# Side-chain substitutions in a minibinder against an ArsR family regulator

The site considered here asks a binder to cover nonpolar surface while accommodating the charged groups around it. It lies on an ArsR family transcriptional regulator from Peptoniphilaceae, where phenylalanine, leucine and valine side chains sit among lysine, arginine and aspartate. The binder is a 72-residue miniprotein that meets this surface with two helices. All structures and outcomes described here come from a predictive model, and none has been measured.

Target sequence: MKLPHKHYKNDDKIDFLLEEEKASDISKAFRHLGDPKRLQIFWLLCHRKECVINIAAIMGMSSPAISHHLKILKTAGLISSKREGKEMFYKANDNKLSEFMFNVILDTKNL

Starting binder sequence: DEELEFQLQVGLDVLDFVLEAAEKLAEEAREALKGGGISKEEIIRKYNIIKRIYENTMSFLAEVLKDIADSQ

Here is the predicted structure of the unmutated complex.
Amino acid sequence: MKLPHKHYKNDDKIDFLLEEEKASDISKAFRHLGDPKRLQIFWLLCHRKECVINIAAIMGMSSPAISHHLKILKTAGLISSKREGKEMFYKANDNKLSEFMFNVILDTKNL
Amino acid sequence: DEELEFQLQVGLDVLDFVLEAAEKLAEEAREALKGGGISKEEIIRKYNIIKRIYENTMSFLAEVLKDIADSQ
């Protein structure tokens, strides 16, 4: 898949994405955060940092819609942002909450 | 602490999900007793996953509760 911004060499091999059907099932475990699209974004950011435009391309959503989900995830303490040059990158935090959510998603997707 | 309260609620939501998953597996096991539904191997596989989610959730909640106690 070709992304608007090339941040990695192997963008045509993005094999870690959480499928929508699995995200829908897993969202039931997280009533306060449980939007399936938001869960897919969090899972993506557990695997690599990305900018809004690339996340929007991956998700097939508008940048404003992605920014809305990123704000919620950031406020919840699940992700953080860092400006690198002209771009704002987002990534999952390395804290107990983010690790817990990652593990729940990982286990639940295999049910 | 607003952050700790949120983390506590996240753990409790996952426990509710664990209960719902266990109830669904029990129903699938009942269907298997009637000669239908999922295999013994699939029941055991799902049980082990649900158990792992439960154990990890209890560990997470233990950490949150310890942090709450330490914040007093």

Every substitution is in the binder. Each candidate is built from, and compared with, the current lead, which is initially the starting design.

## The binder's N-terminus and the middle of helix 2

The first candidate is Glu3Gln/Asn56Ile. Glu3, early in helix 1, has no stable contact with the target, while Asn56 in helix 2 only grazes target Phe100, Asn103 and Asp107. Predicted affinity is higher, and this candidate becomes the current lead.

Gln3 hydrogen-bonds to the backbone of target Ala76, and Ile56 rests against Phe100 and Asn103. Binder Ile53 also gains contact with target Thr108. The new hydrogen bond and the extra nonpolar surface beside an aromatic ring could both help, but their contributions cannot be separated.

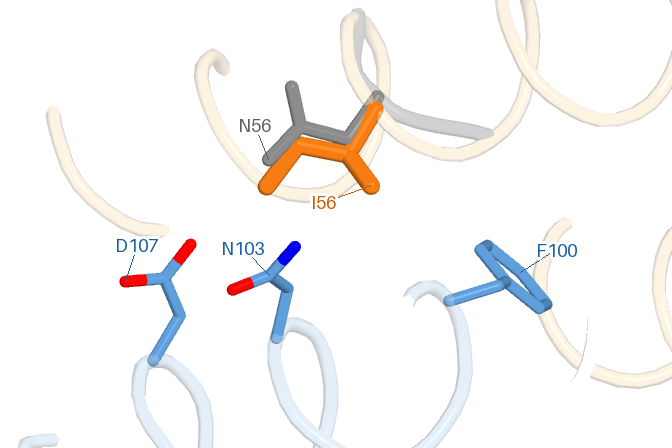
Asn56Ile near target Phe100, Asn103 and Asp107, with the old side chain in gray, the new one in orange and target residues in blue. Throughout, dashed lines are the polar contacts of just the one model drawn; the text follows the consensus of the predictions, so the two can differ.

Thr57Val alters the next residue of helix 2, which lies against target Phe100. Computed binding is essentially unchanged, so threonine stays. Valine has nearly the same shape and keeps the contact, suggesting that the threonine hydroxyl is neither needed nor costly here.

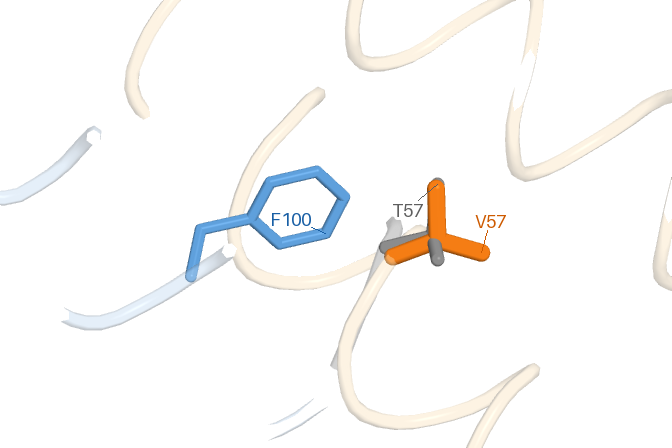
Thr57Val beside target Phe100.

## Around the target's C-terminus

Ala21Leu enlarges a helix 1 residue that makes no lasting contact with the target. The candidate is a better predicted binder and takes over as the current lead. Leu21 reaches Leu111, the target's terminal residue, which binder Lys46 and Ile49 already touch. The longer side chain probably extends this nonpolar patch across a gap that a methyl group cannot span.

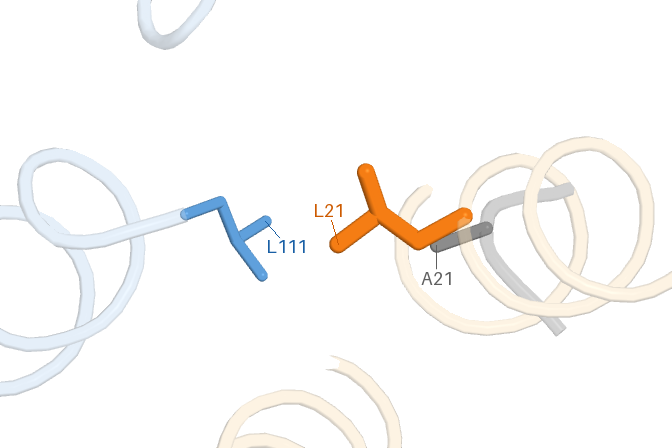
Ala21Leu beside target Leu111.

In helix 2, Asn48His replaces a residue that does not engage the target. Predicted affinity stays about level, and the substitution is not kept. Histidine finds no partner either, as expected for a side chain outside the interface.

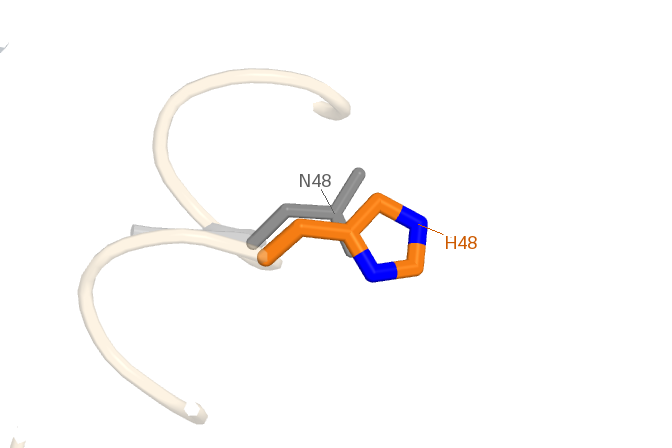
Asn48His, with no target residue near enough to be drawn.

## The surface formed by target Lys96, Leu97 and Phe100

Gln7Glu places a negative charge in helix 1, where Gln7 hydrogen-bonds to target Lys96 and lies against Leu97. The candidate is predicted to bind about as tightly as the current lead, which keeps Gln7. Glutamate preserves the Leu97 contact and forms a salt bridge with Lys96. Charged groups pay a price for leaving water, which may cancel the advantage of an ion pair over the existing hydrogen bond.

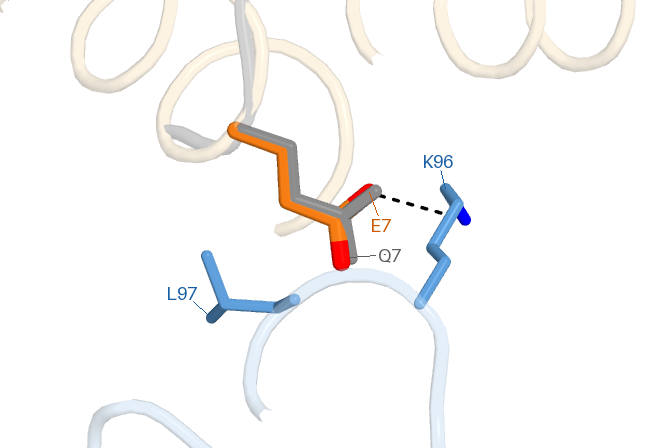
Gln7Glu with target Lys96 and Leu97.

Glu63Ser shortens a helix 2 side chain that only brushes target Lys96. There is no appreciable change in computed binding, and Glu63 remains. Ser63 hydrogen-bonds to Lys96, but binder Gln7 loses its own bond to that lysine, so one polar partner appears simply to replace another.

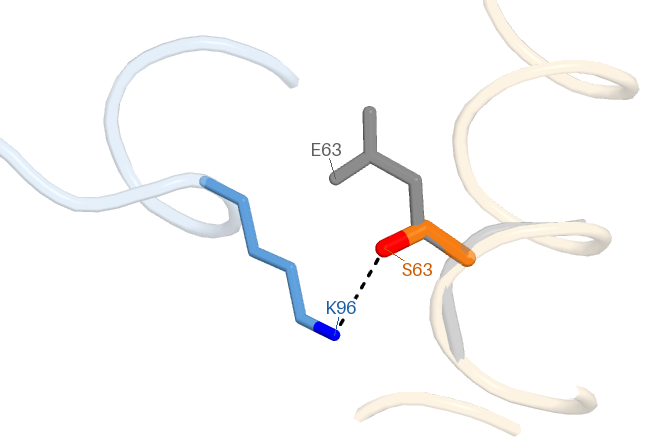
Glu63Ser beside target Lys96.

Thr57Leu returns to the threonine that sits against target Phe100. This candidate is predicted to bind more weakly and is set aside. Leu57 still touches Phe100, but binder Val14 loses contact with target Val104. Since valine is tolerated at position 57, the likely difficulty is size or shape: the longer leucine may disturb how the neighboring helix seats on the target.

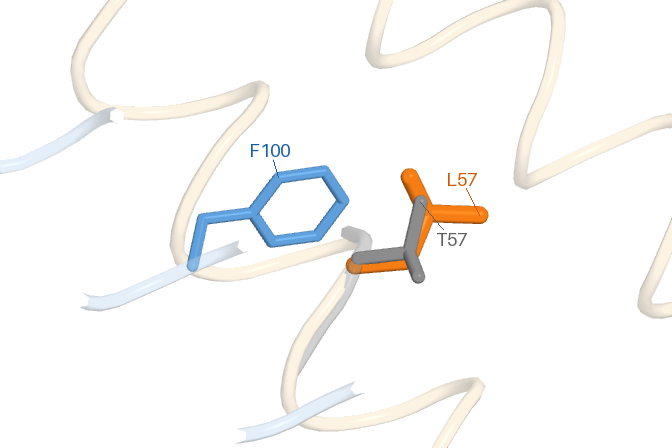
Thr57Leu beside target Phe100.

Gln7Glu/Leu19Phe changes both the glutamine that meets target Lys96 and Leu97 and a helix 1 leucine with no regular target contact. Predicted affinity is much the same, and neither substitution is adopted. Glu7 again pairs with Lys96 and touches Leu97. Phe19 stays clear of the target, so its ring adds no evident interface.

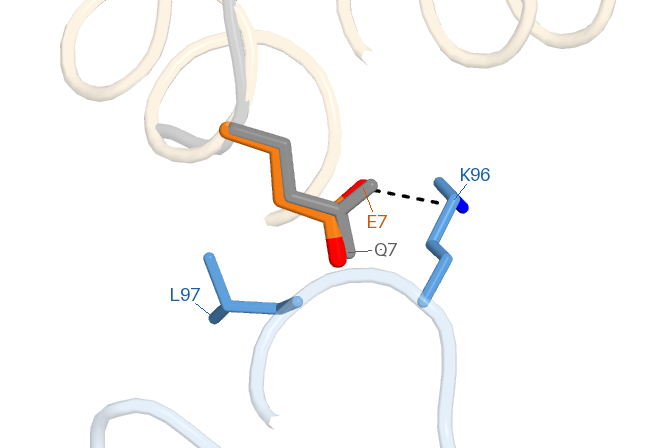
Gln7Glu, from the Gln7Glu/Leu19Phe candidate, with target Lys96 and Leu97.

Gln7Glu/Glu28Asp combines the same exchange beside target Lys96 and Leu97 with the shortening of Glu28, a helix 1 residue away from the interface. Computed binding holds steady, leaving the current lead in place. Glu7 makes its salt bridge and keeps the leucine contact, while Asp28 retains a negative charge and gains no partner on the target.

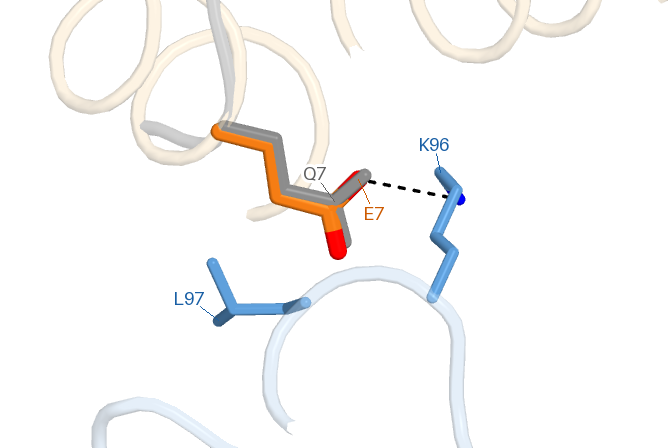
Gln7Glu, from the Gln7Glu/Glu28Asp candidate, with target Lys96 and Leu97.

Asp67Asn neutralizes a residue late in helix 2 that forms a salt bridge with target Lys96. The result is a comparable predicted binder, and Asp67 is retained. Asn67 has no persistent target contact. The hydrogen bond from binder Gln7 to Lys96 also disappears, as does the contact of binder Asp13 with target Arg31. These interactions at the edge of the site apparently contribute little, perhaps because water readily replaces them.

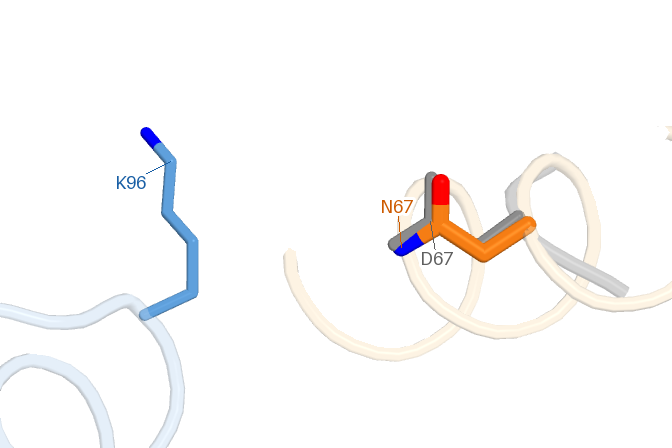
Asp67Asn beside target Lys96.

## The target-facing side of helix 1 and its flanks

Phe17Ile replaces an aromatic ring that lies against target Lys28, Ala29 and Thr108. Computed binding goes down sharply, and the current lead keeps Phe17. Ile17 touches Ala29 and Phe30 but reaches neither Lys28 nor Thr108. The phenyl ring bridges separate segments of the target chain, and a shorter, branched side chain seems unable to do so despite being hydrophobic.

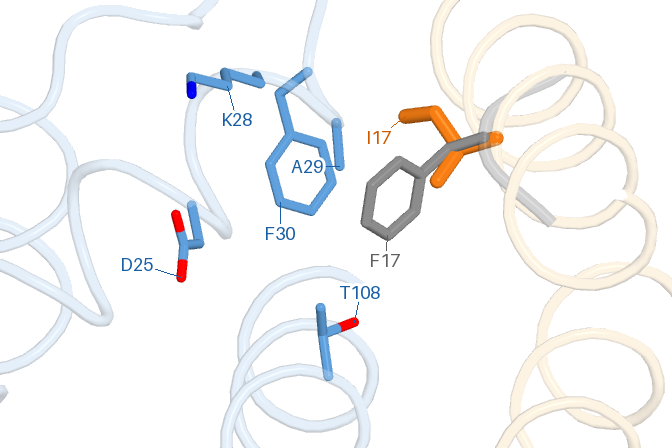
Phe17Ile among target Asp25, Lys28, Ala29, Phe30 and Thr108.

Leu21Lys introduces a positive charge where the binder's leucine meets target Leu111. Predicted affinity barely moves, so Leu21 stays. Lys21 maintains the Leu111 contact and adds a salt bridge to target Asp25, while binder Ile50 also comes to touch Leu111. The methylene chain of lysine plausibly stands in for leucine, with the ion pair bringing no net gain.

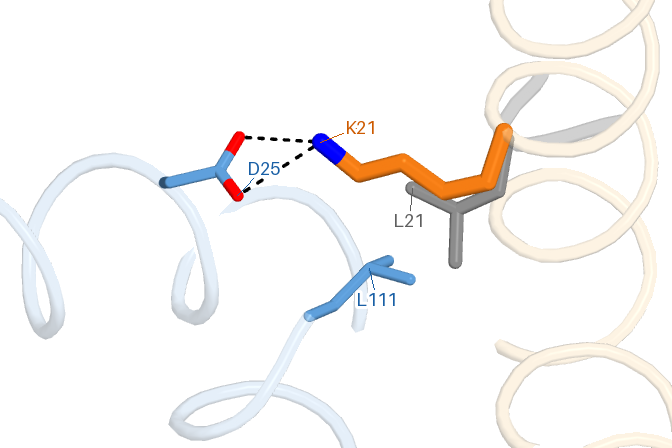
Leu21Lys with target Asp25 and Leu111.

Gln3Leu/Leu21Met alters the glutamine bonded to the backbone of target Ala76 and the leucine resting on target Leu111. The pair gives a poorer predicted binder and is not carried forward.

Leu3 has no stable target contact, and binder Gln7 no longer lies against target Leu97, whereas Met21 still reaches Leu111. A leucine side chain cannot form hydrogen bonds, so loosening near the start of helix 1 is a reasonable explanation. Neither substitution is tested alone, however, and methionine may share responsibility.

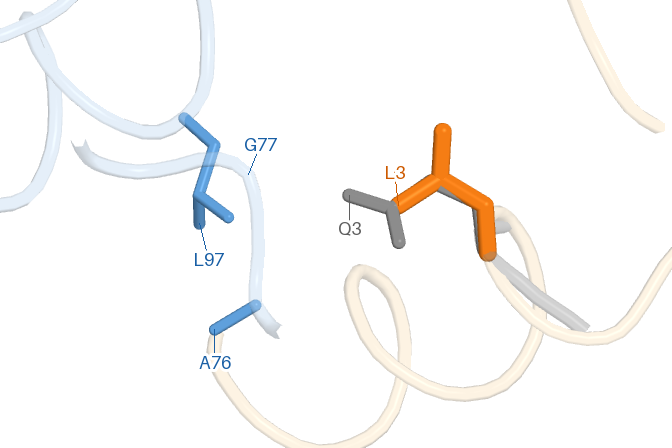
Gln3Leu, from the Gln3Leu/Leu21Met candidate, near target Ala76, Gly77 and Leu97.

Gln7Glu/Glu55Asp revisits the glutamine next to target Lys96 and Leu97 and shortens Glu55, a helix 2 residue without a steady target partner. The candidate is predicted to bind about equally well, and the current lead stands. Glu7 shows its familiar salt bridge and leucine contact, and Asp55 remains outside the interface.

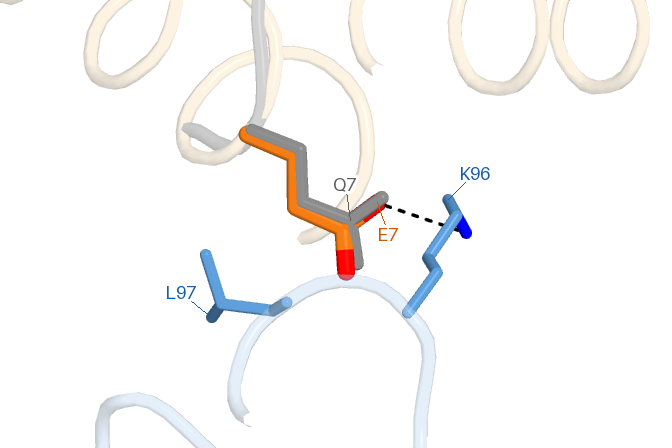
Gln7Glu, from the Gln7Glu/Glu55Asp candidate, with target Lys96 and Leu97.

Phe17Ala removes the ring that spans target Lys28, Ala29 and Thr108. Predicted affinity is far lower, and the substitution is discarded. Ala17 touches only Ala29. Alanine and isoleucine both give up Lys28 and Thr108, which supports the inference that this position depends on the reach and broad face of the ring.

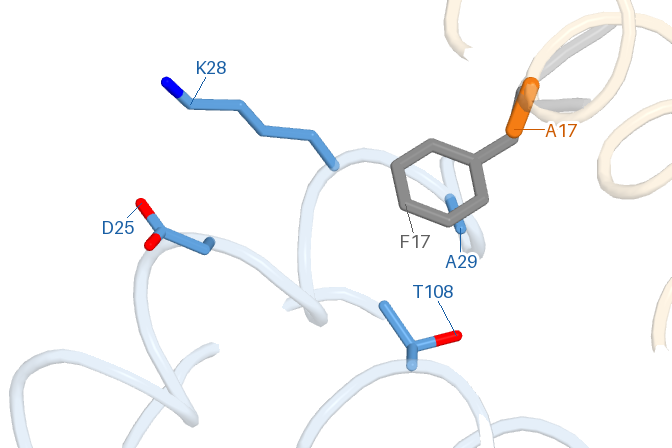
Phe17Ala among target Asp25, Lys28, Ala29 and Thr108.

Gln7Glu/Glu63Ser changes the glutamine that bonds to target Lys96 and touches Leu97, together with the glutamate that skims the same lysine. Computed binding shows no real shift, and neither substitution is retained. Glu7 keeps the Leu97 contact but forms no salt bridge, and Ser63 merely grazes Lys96. The polar bonds seen with each single substitution are thus absent, again suggesting that the choice of partner for this lysine matters little.

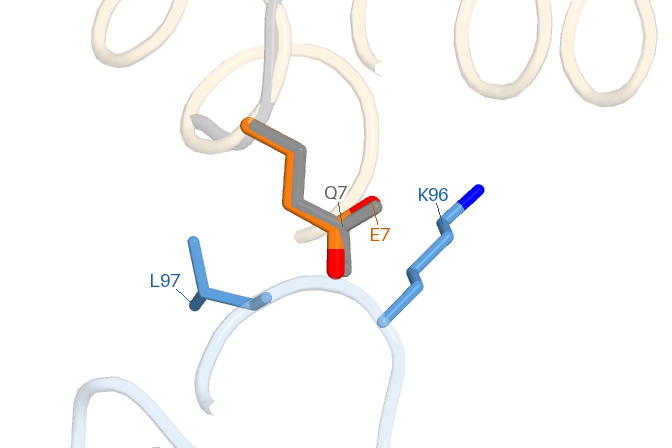
Gln7Glu, from the Gln7Glu/Glu63Ser candidate, with target Lys96 and Leu97.

## The assembled interface

The best design overall carries Glu3Gln/Ala21Leu/Asn56Ile. It is predicted to bind more tightly than the starting design, and its interface is modelled with confidence. In this complex, Ile56 lies against target Asn103 and Val104.

Final binder sequence: DEQLEFQLQVGLDVLDFVLELAEKLAEEAREALKGGGISKEEIIRKYNIIKRIYEITMSFLAEVLKDIADSQ

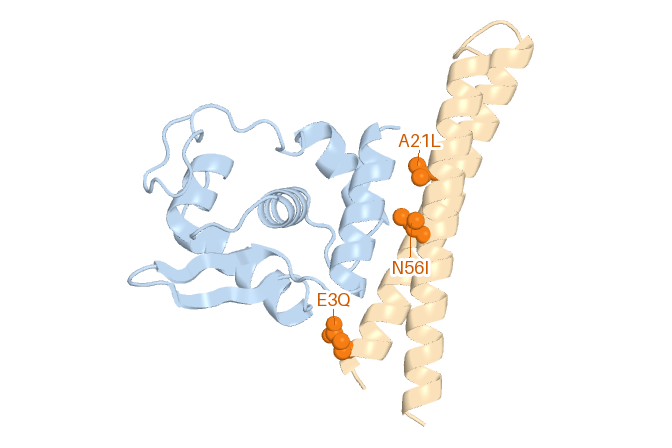
The final complex, with the target in pale blue, the binder in pale orange and side chains that differ from the start as orange spheres.

The predictions favor a binder that closely covers the target's nonpolar surface. Binder Phe6, Val10, Val14 and Phe60 together cover target Phe30, Leu33, Leu97, Phe100 and Val104, while Ile49 and Ile53 meet the stretch from Asp107 to Leu111, although none of these binder positions is varied here. Among those tested, position 17 shows the strongest preference, for a phenylalanine that reaches target Lys28, Ala29 and Thr108. Position 21 favors a side chain long enough to meet Leu111, such as leucine or lysine, and position 57 suits a compact threonine or valine. Gln3, bonded to the Ala76 backbone, and the nonpolar Ile56 are favored as a pair.

At the rim, binder Asp16, Arg52 and Asp67 complement target Arg31, Asp107 and Lys96, but rearranging the partners of Lys96 brings no predicted gain, nor do the changes tried outside the interface. The predictions argue against a smaller aliphatic residue at position 17, leucine at position 57 and the combination of Leu3 with Met21.